# Designing a nanobody against ferrous iron transport protein A

Target, ferrous iron transport protein A from the Terrabacteria group: MILPIANTERDYVILEVAGTDKLRQYLASLGIIKGKSLRIMSQGKTGTIILVNETRLALNYDIAKLITIA

Starting nanobody, numbered sequentially rather than by an antibody scheme: QVQLVESGGGLAKPGGSLRLSCVATGTSVRIAAMGWYRQAPGKDRELVAEILKNGSINYADSVKGRFTISRDDAKNAVYLQMSDLKSEDTAVYYCNILTTRRRGGFIVLGDYWGQGTRVTVSS

Predicted starting complex, target first:
């Protein structure tokens, strides 16, 4: 499922990351890459807040929709 | 909130020139990367030119030596100077800006796209 529709307060494994090469490379540098885990902290009007590698990230919908999780 | 406004497209003859502009409005943001993409009818969107966060500039092989990307950080703007235009340059050109900002212990990421500006090169 894509990140913006997933339940909060849960851990997920990243299955795929879409987008431009520069976006994917930047996300990978933050730990958002296939096979890594993230935790969804909140879902809201401003987007999705996740925790990955001890860093809190706020992603707008256009980024969050590019991340597939299980 | 954040909007990208592209301009400068239009009709050109082969060998002609156009200058595309893309201005980000709505908030002050730290730009991490910016670029131009294009999509011709029946084709996938492709990279034309980009400026990465470290200042590196990349061009598609098909436009090297003919197109120049530049930026104005004070205006949150990116430009594409197109010269020696060819019929294969006909496409809708899209601006893309990736932003980052630190706020309250968070890294805030935004990926933004314009609505596109059409460039037509025909005799």
């Amino acid at each position: 499922m894509i990140l913006p529709i997933a339940n909060t307060e849960r851990d997920y494994v990243i299955l795929e990351v879409a987008g431009t090469d520069k976006l994917r490379q930047y996300l990978a540098s933050l730990g958002i890459i296939k096979g890594k885990s993230l935790r969804i902290m909140s879902q809201g009007k401003t987007g999705t807040i996740i925790l990955v590698n001890e860093t809190r990230l706020a992603l707008n919908y256009d980024i969050a929709k590019l991340i597939t999780i299980a | 909130q954040v909007q990208l406004v592209e301009s400068g497209g239009g009709l050109a003859k082969p060998g002609g020139s156009l200058r595309l502009s893309c201005v980000a409005t709505g908030t002050s943001v730290r730009i991490a990367a910016m670029g131009w993409y294009r999509q011709a009818p029946g084709k996938d969107r492709e990279l034309v030119a980009e400026i990465l966060k470290n200042g590196s500039i990349n061009y598609a092989d098909s436009v090297k030596g003919r197109f120049t990307i530049s930026r104005d950080d004070a205006k949150n703007a990116v430009y594409l100077q197109m010269s020696d235009l060819k019929s294969e340059d006909t496409a809708v050109y899209y601006c893309n800006i990736l932003t980052t900002r630190r706020r309250g212990g968070f890294i805030v990421l935004g990926d933004y796209w314009g609505q596109g500006t059409r460039v037509t090169v025909s005799s």

All structures and outcomes here are computed, not measured, and real binding may differ.

## Step 1: L109G

The binder's Leu109, in CDR3, lies against target Tyr26 and Leu59 and pairs its backbone with Ala58 and Asn60. Is it true that L109G weakens predicted binding relative to the template, the best design so far?

True, and greatly. The model finds no reliable pose, probably because glycine removes a hydrophobic anchor and loosens the backbone. The starting design remains the template.

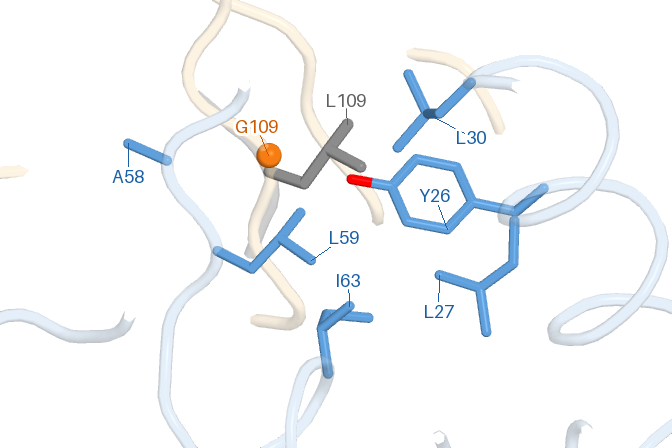
L109G near target Tyr26, Leu59 and Ile63, with the old side chain gray, the new residue orange and the target blue. Here and below, any dashes link polar atoms that lie close in one sampled model; the text follows the consensus of the predictions, so the two can differ.

## Step 2: N96E

The binder's framework Asn96 hydrogen-bonds to target Lys22. Is N96E predicted to bind more tightly or more loosely than the template?

Neither; it fares about as well, and Asn96 stays. Glu96 forms a salt bridge with Lys22, while binder Ile107 loses target Leu57. The cost of desolvating a charge may cancel the gain.

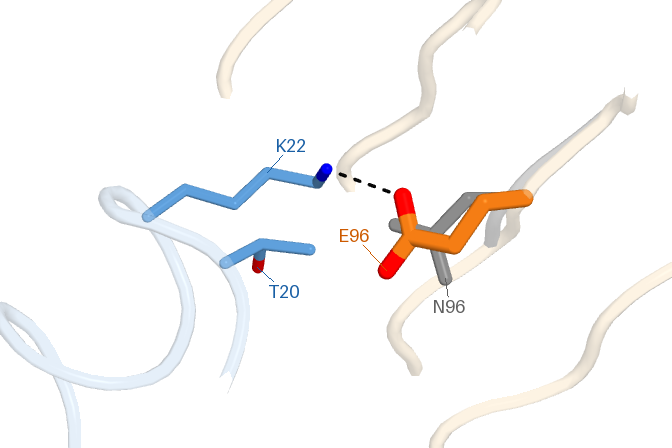
N96E beside target Thr20 and Lys22.

## Step 3: L109W

Does L109W, enlarging the binder's leucine against target Tyr26 and Leu59, compromise predicted binding?

Yes, severely. Trp109 keeps both neighbors and reaches target Leu23 and Ile63, but loses the backbone bond to Asn60. Together with glycine, this suggests that fit matters more here than bulk.

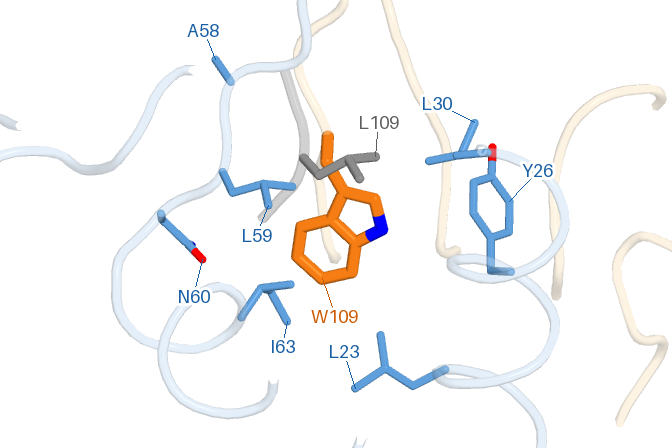
L109W among target Leu23, Tyr26, Leu59 and Ile63.

## Step 4: F106T

The binder's Phe106, in CDR3, rests on target Ile49 and Arg56. How does predicted binding shift, if at all, with F106T?

It shifts upward, and this variant becomes the template. Thr106 gives up Ile49 but hydrogen-bonds to Arg56 and lies along the target strand from Arg56 to Ala58. A small polar group likely suits this charged neighborhood better than a ring.

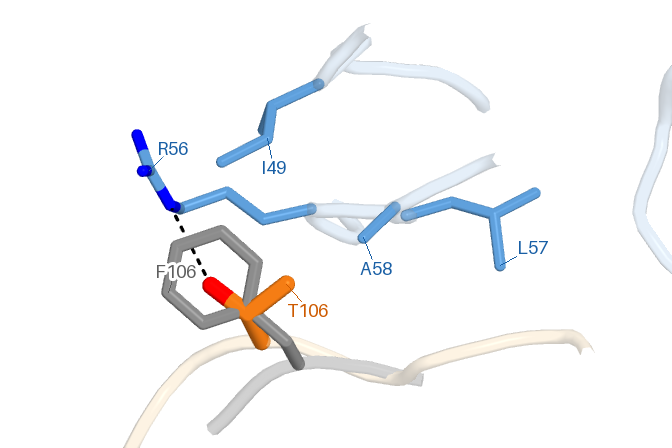
F106T with target Ile49, Arg56, Leu57 and Ala58.

## Step 5: K53I

The binder's Lys53, in CDR2, touches target Tyr26, hydrogen-bonds to Ser29 and makes a backbone hydrogen bond with Gln25. How would you rate K53I for predicted binding?

Neutral, most likely, so Lys53 stays. Ile53 sits against the same residues without the hydrogen bonds; packing apparently compensates.

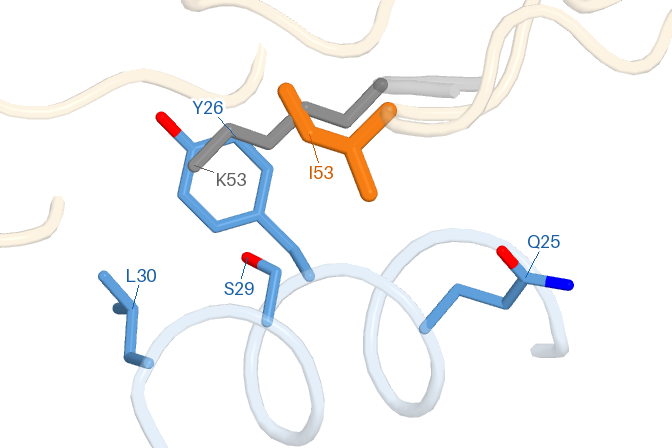
K53I beside target Gln25, Tyr26 and Ser29.

## Step 6: T106D

The binder's Thr106 hydrogen-bonds to target Arg56 and touches Leu57 and Ala58. True or false: T106D is expected to bind less tightly than the template?

False; predicted binding is roughly equal, and Thr106 stays. Asp106 exchanges the strand packing for a salt bridge with Arg56, seemingly an even trade.

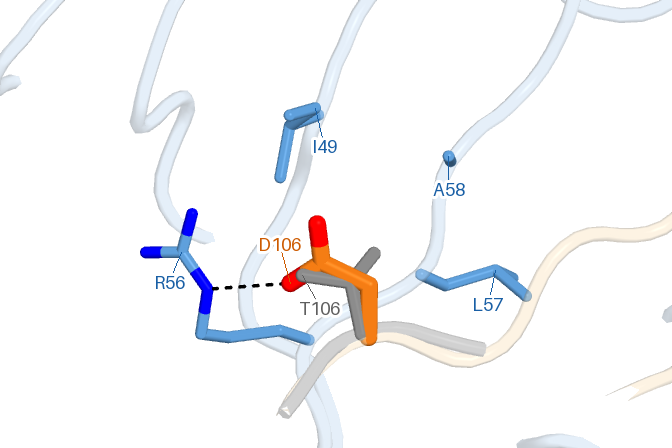
T106D with target Arg56, Leu57 and Ala58.

## Step 7: L98Y

The binder's Leu98, in CDR3, nestles against Lys22, Leu23 and Tyr26 on a target helix. Does L98Y tighten or loosen modelled binding?

It loosens it sharply. Tyr98 touches the same residues, and binder Glu50 now meets Lys22. The contacts do not explain the drop, though the ring may be too bulky.

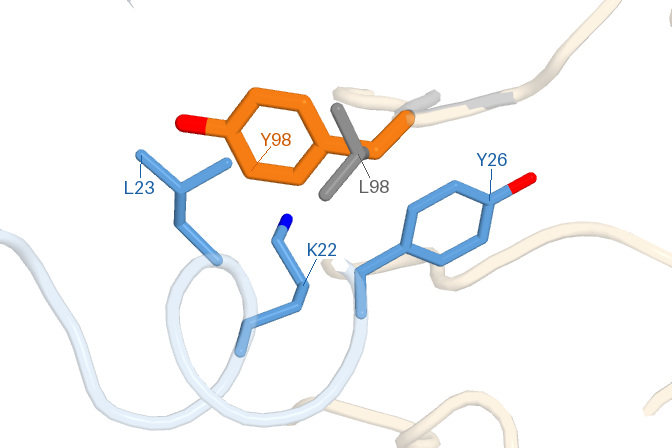
L98Y against target Lys22, Leu23 and Tyr26.

## Step 8: T100V

The binder's Thr100, in CDR3, leans on target Tyr26. Does the substitution T100V compromise predicted binding?

Yes, it does. Val100 still touches Tyr26, but binder Ile31, Ala33 and Lys53 lose their hold on it, while contacts form elsewhere. Threonine's hydroxyl may help seat the loops around this tyrosine.

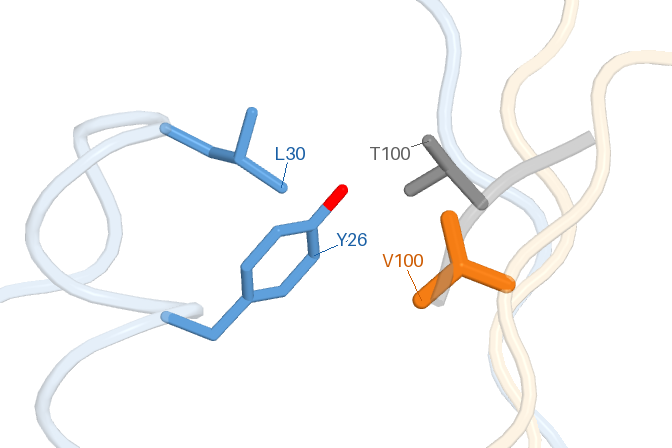
T100V near target Tyr26 and Leu30.

## Step 9: T99Y

The binder's Thr99, in CDR3, only grazes target Tyr26. Which way, if any, does T99Y move computed binding?

Far downward. Tyr99 finds no stable partner on the target. Binder Glu50 gains a salt bridge with target Lys22, but binder Ile31, Ala33 and Lys53 again lose Tyr26. Thr99 may therefore support the loop's shape.

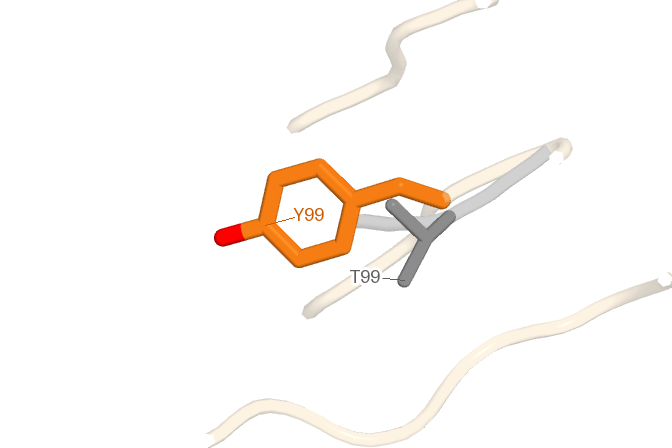
T99Y, with the old binder laid onto the new pose and no target residue close enough to draw.

## Step 10: K53Q

The binder's Lys53 spans target Gln25, Tyr26 and Ser29. How does K53Q rate for expected binding?

Harmful, most likely. Gln53 keeps only Tyr26, although binder Asn54 gains a hydrogen bond to Gln25. Since isoleucine is tolerated, reaching across this stretch of helix seems more important than charge.

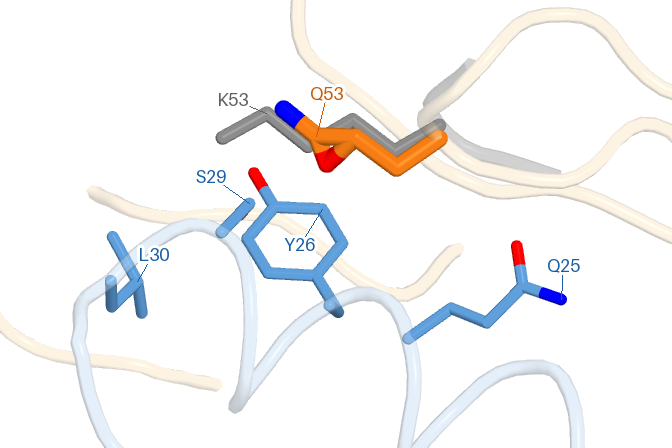
K53Q beside target Gln25, Tyr26 and Ser29.

## Step 11: A33P

The binder's Ala33, in CDR1, touches target Lys22 and Tyr26. True or false: A33P weakens predicted binding?

True, by a wide margin. Pro33 retains only Lys22, and binder Ile31 loses its backbone hydrogen bond to Tyr26. Proline's rigid ring probably distorts the local backbone.

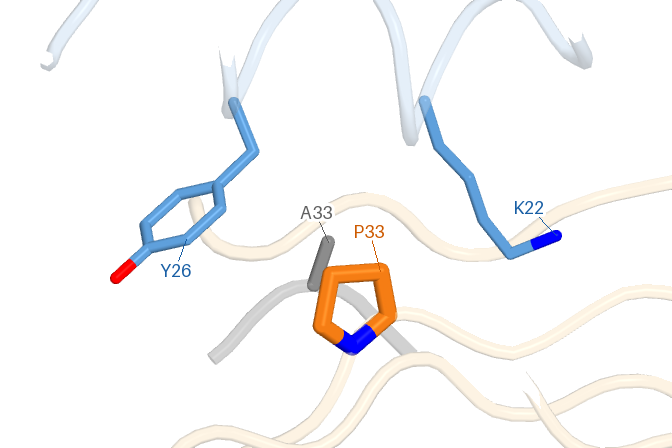
A33P with target Lys22 and Tyr26.

## Step 12: L98A

L98A shortens the binder's leucine facing target Lys22, Leu23 and Tyr26. Is the modelled binding tighter or looser than the template's?

Much looser. Ala98 makes no lasting target contact, the pose shifts, and binder Ile31, Ala33 and Lys53 lose Tyr26. With tyrosine also disfavored, this site appears to need leucine's size and shape.

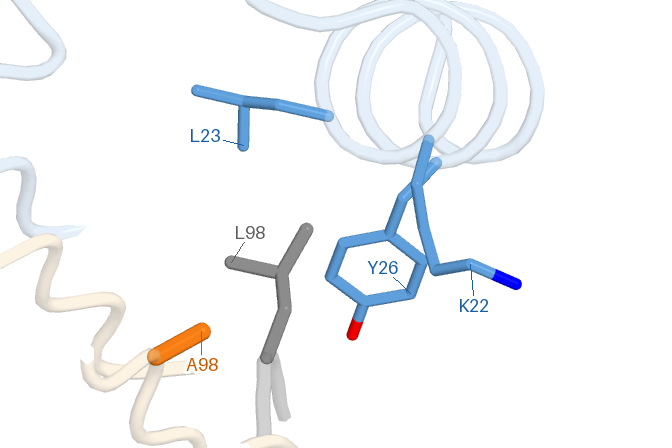
L98A near target Lys22, Leu23 and Tyr26.

## Step 13: N96W

Does N96W, replacing the binder's asparagine that hydrogen-bonds to target Lys22, compromise expected binding?

Yes, heavily, and no dependable pose emerges. Tryptophan probably crowds a space where asparagine or glutamate can offer the lysine an oxygen.

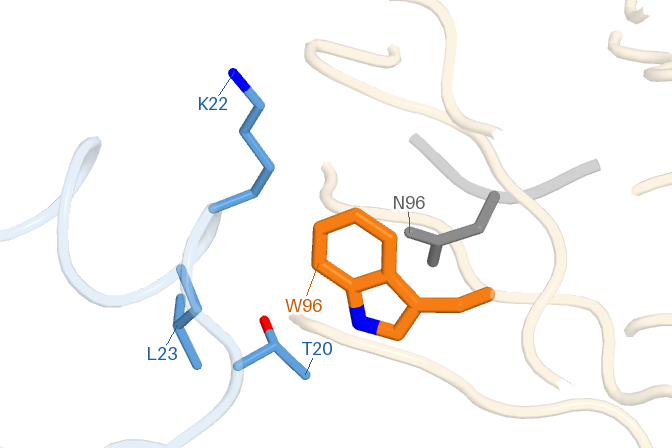
N96W near target Thr20, Lys22 and Leu23.

## Step 14: A32L

The binder's Ala32, in CDR1, just brushes target Tyr26. How does predicted binding respond to A32L?

It shifts downward. Leu32 settles against Tyr26, but binder Ile31 and Ala33 lose that residue, and binder Lys53 loses its hydrogen bond to target Ser29. The larger side chain seems to displace its neighbors.

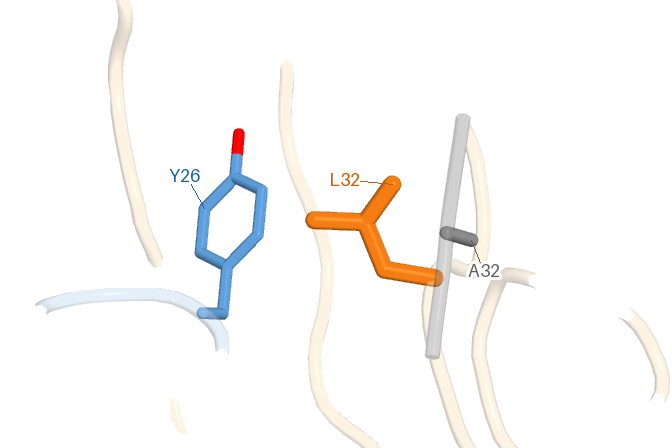
A32L beside target Tyr26.

## Step 15: G105Y

The binder's Gly105, in CDR3, hardly reaches target Arg56. How would you rate the substitution G105Y for modelled binding?

Probably harmful. Tyr105 engages Arg56 no better, and binder Ile31 and Ala33 lose target Tyr26 while other contacts appear. Glycine may permit a loop shape that tyrosine resists.

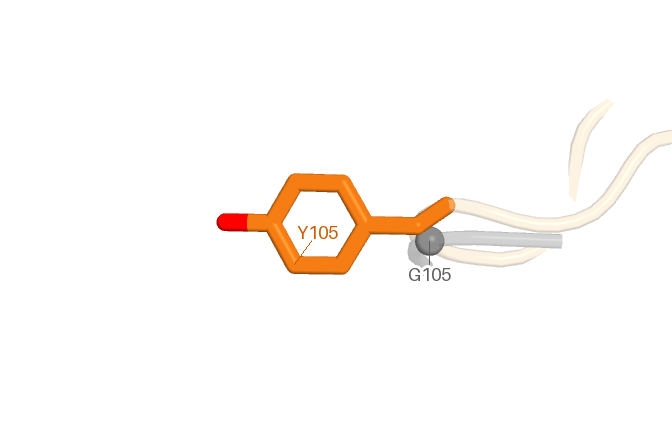
G105Y, with no target residue near enough to draw.

## Step 16: A32S

A32S adds a hydroxyl to the binder's alanine at the edge of target Tyr26. True or false: it is predicted to bind less tightly than the template?

False; predicted binding is tighter, and this variant becomes the template. Ser32 still only skims Tyr26, while binder Lys53 gains packing against target Ser29. The contacts explain little, though a small hydroxyl may steady CDR1 without leucine's bulk.

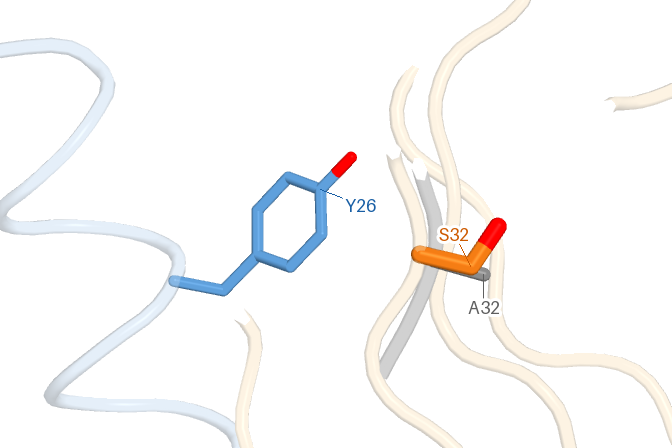
A32S beside target Tyr26.

## Step 17: L52P

The binder's Leu52, in CDR2, rests against target Lys22 and Gln25. Does L52P compromise computed binding?

Yes, greatly. Pro52 keeps only faint contact with Gln25, and neighboring binder Lys53 loses its hydrogen bonds to target Gln25 and Ser29. Proline likely both removes packing and bends CDR2.

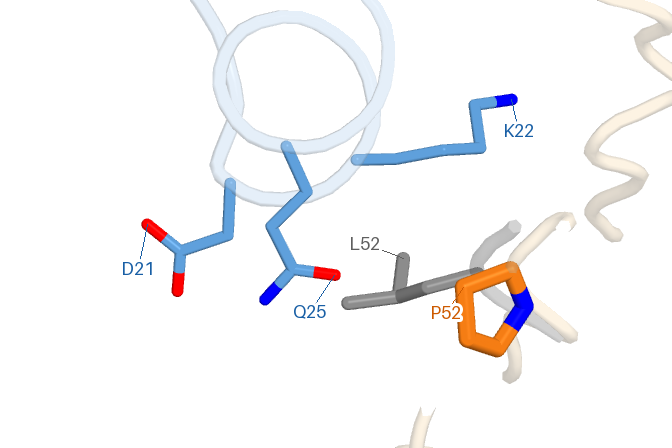
L52P near target Asp21, Lys22 and Gln25.

## What this target wants

The best design carries F106T and A32S and is predicted to bind far better than the start: QVQLVESGGGLAKPGGSLRLSCVATGTSVRISAMGWYRQAPGKDRELVAEILKNGSINYADSVKGRFTISRDDAKNAVYLQMSDLKSEDTAVYYCNILTTRRRGGTIVLGDYWGQGTRVTVSS

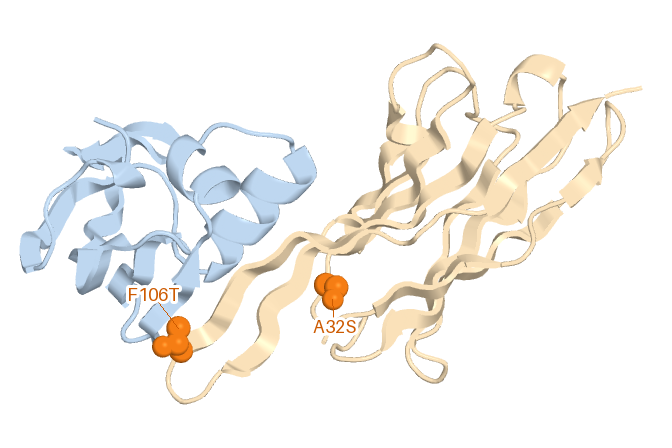
The final complex, with the target pale blue, the binder pale orange and the side chains changed by A32S and F106T as orange spheres.

The predictions favor a binder that grips two neighboring surfaces. On the target helix bearing Lys22 and Tyr26, they favor leucine at binder positions 52 and 98, and a polar partner for Lys22, asparagine or glutamate, at 96. Small binder residues, Ser32, Ala33 and Thr100, suit the surroundings of Tyr26. Binder position 53 does best when it spans target Gln25 to Ser29, as lysine and isoleucine both do.

Along the target strand from Thr55 to Leu59, the predictions favor backbone pairing through binder Ile107 and Leu109, with Leu109 also bridging to the helix. Threonine or aspartate at binder position 106 suits target Arg56.

They disfavor greatly shrinking or enlarging binder Leu98 and Leu109, proline at 33 or 52, and bulky residues at 32, 96, 99 or 105. Extra contacts alone do not ensure better predicted binding, especially when CDR1 loses its hold on target Tyr26.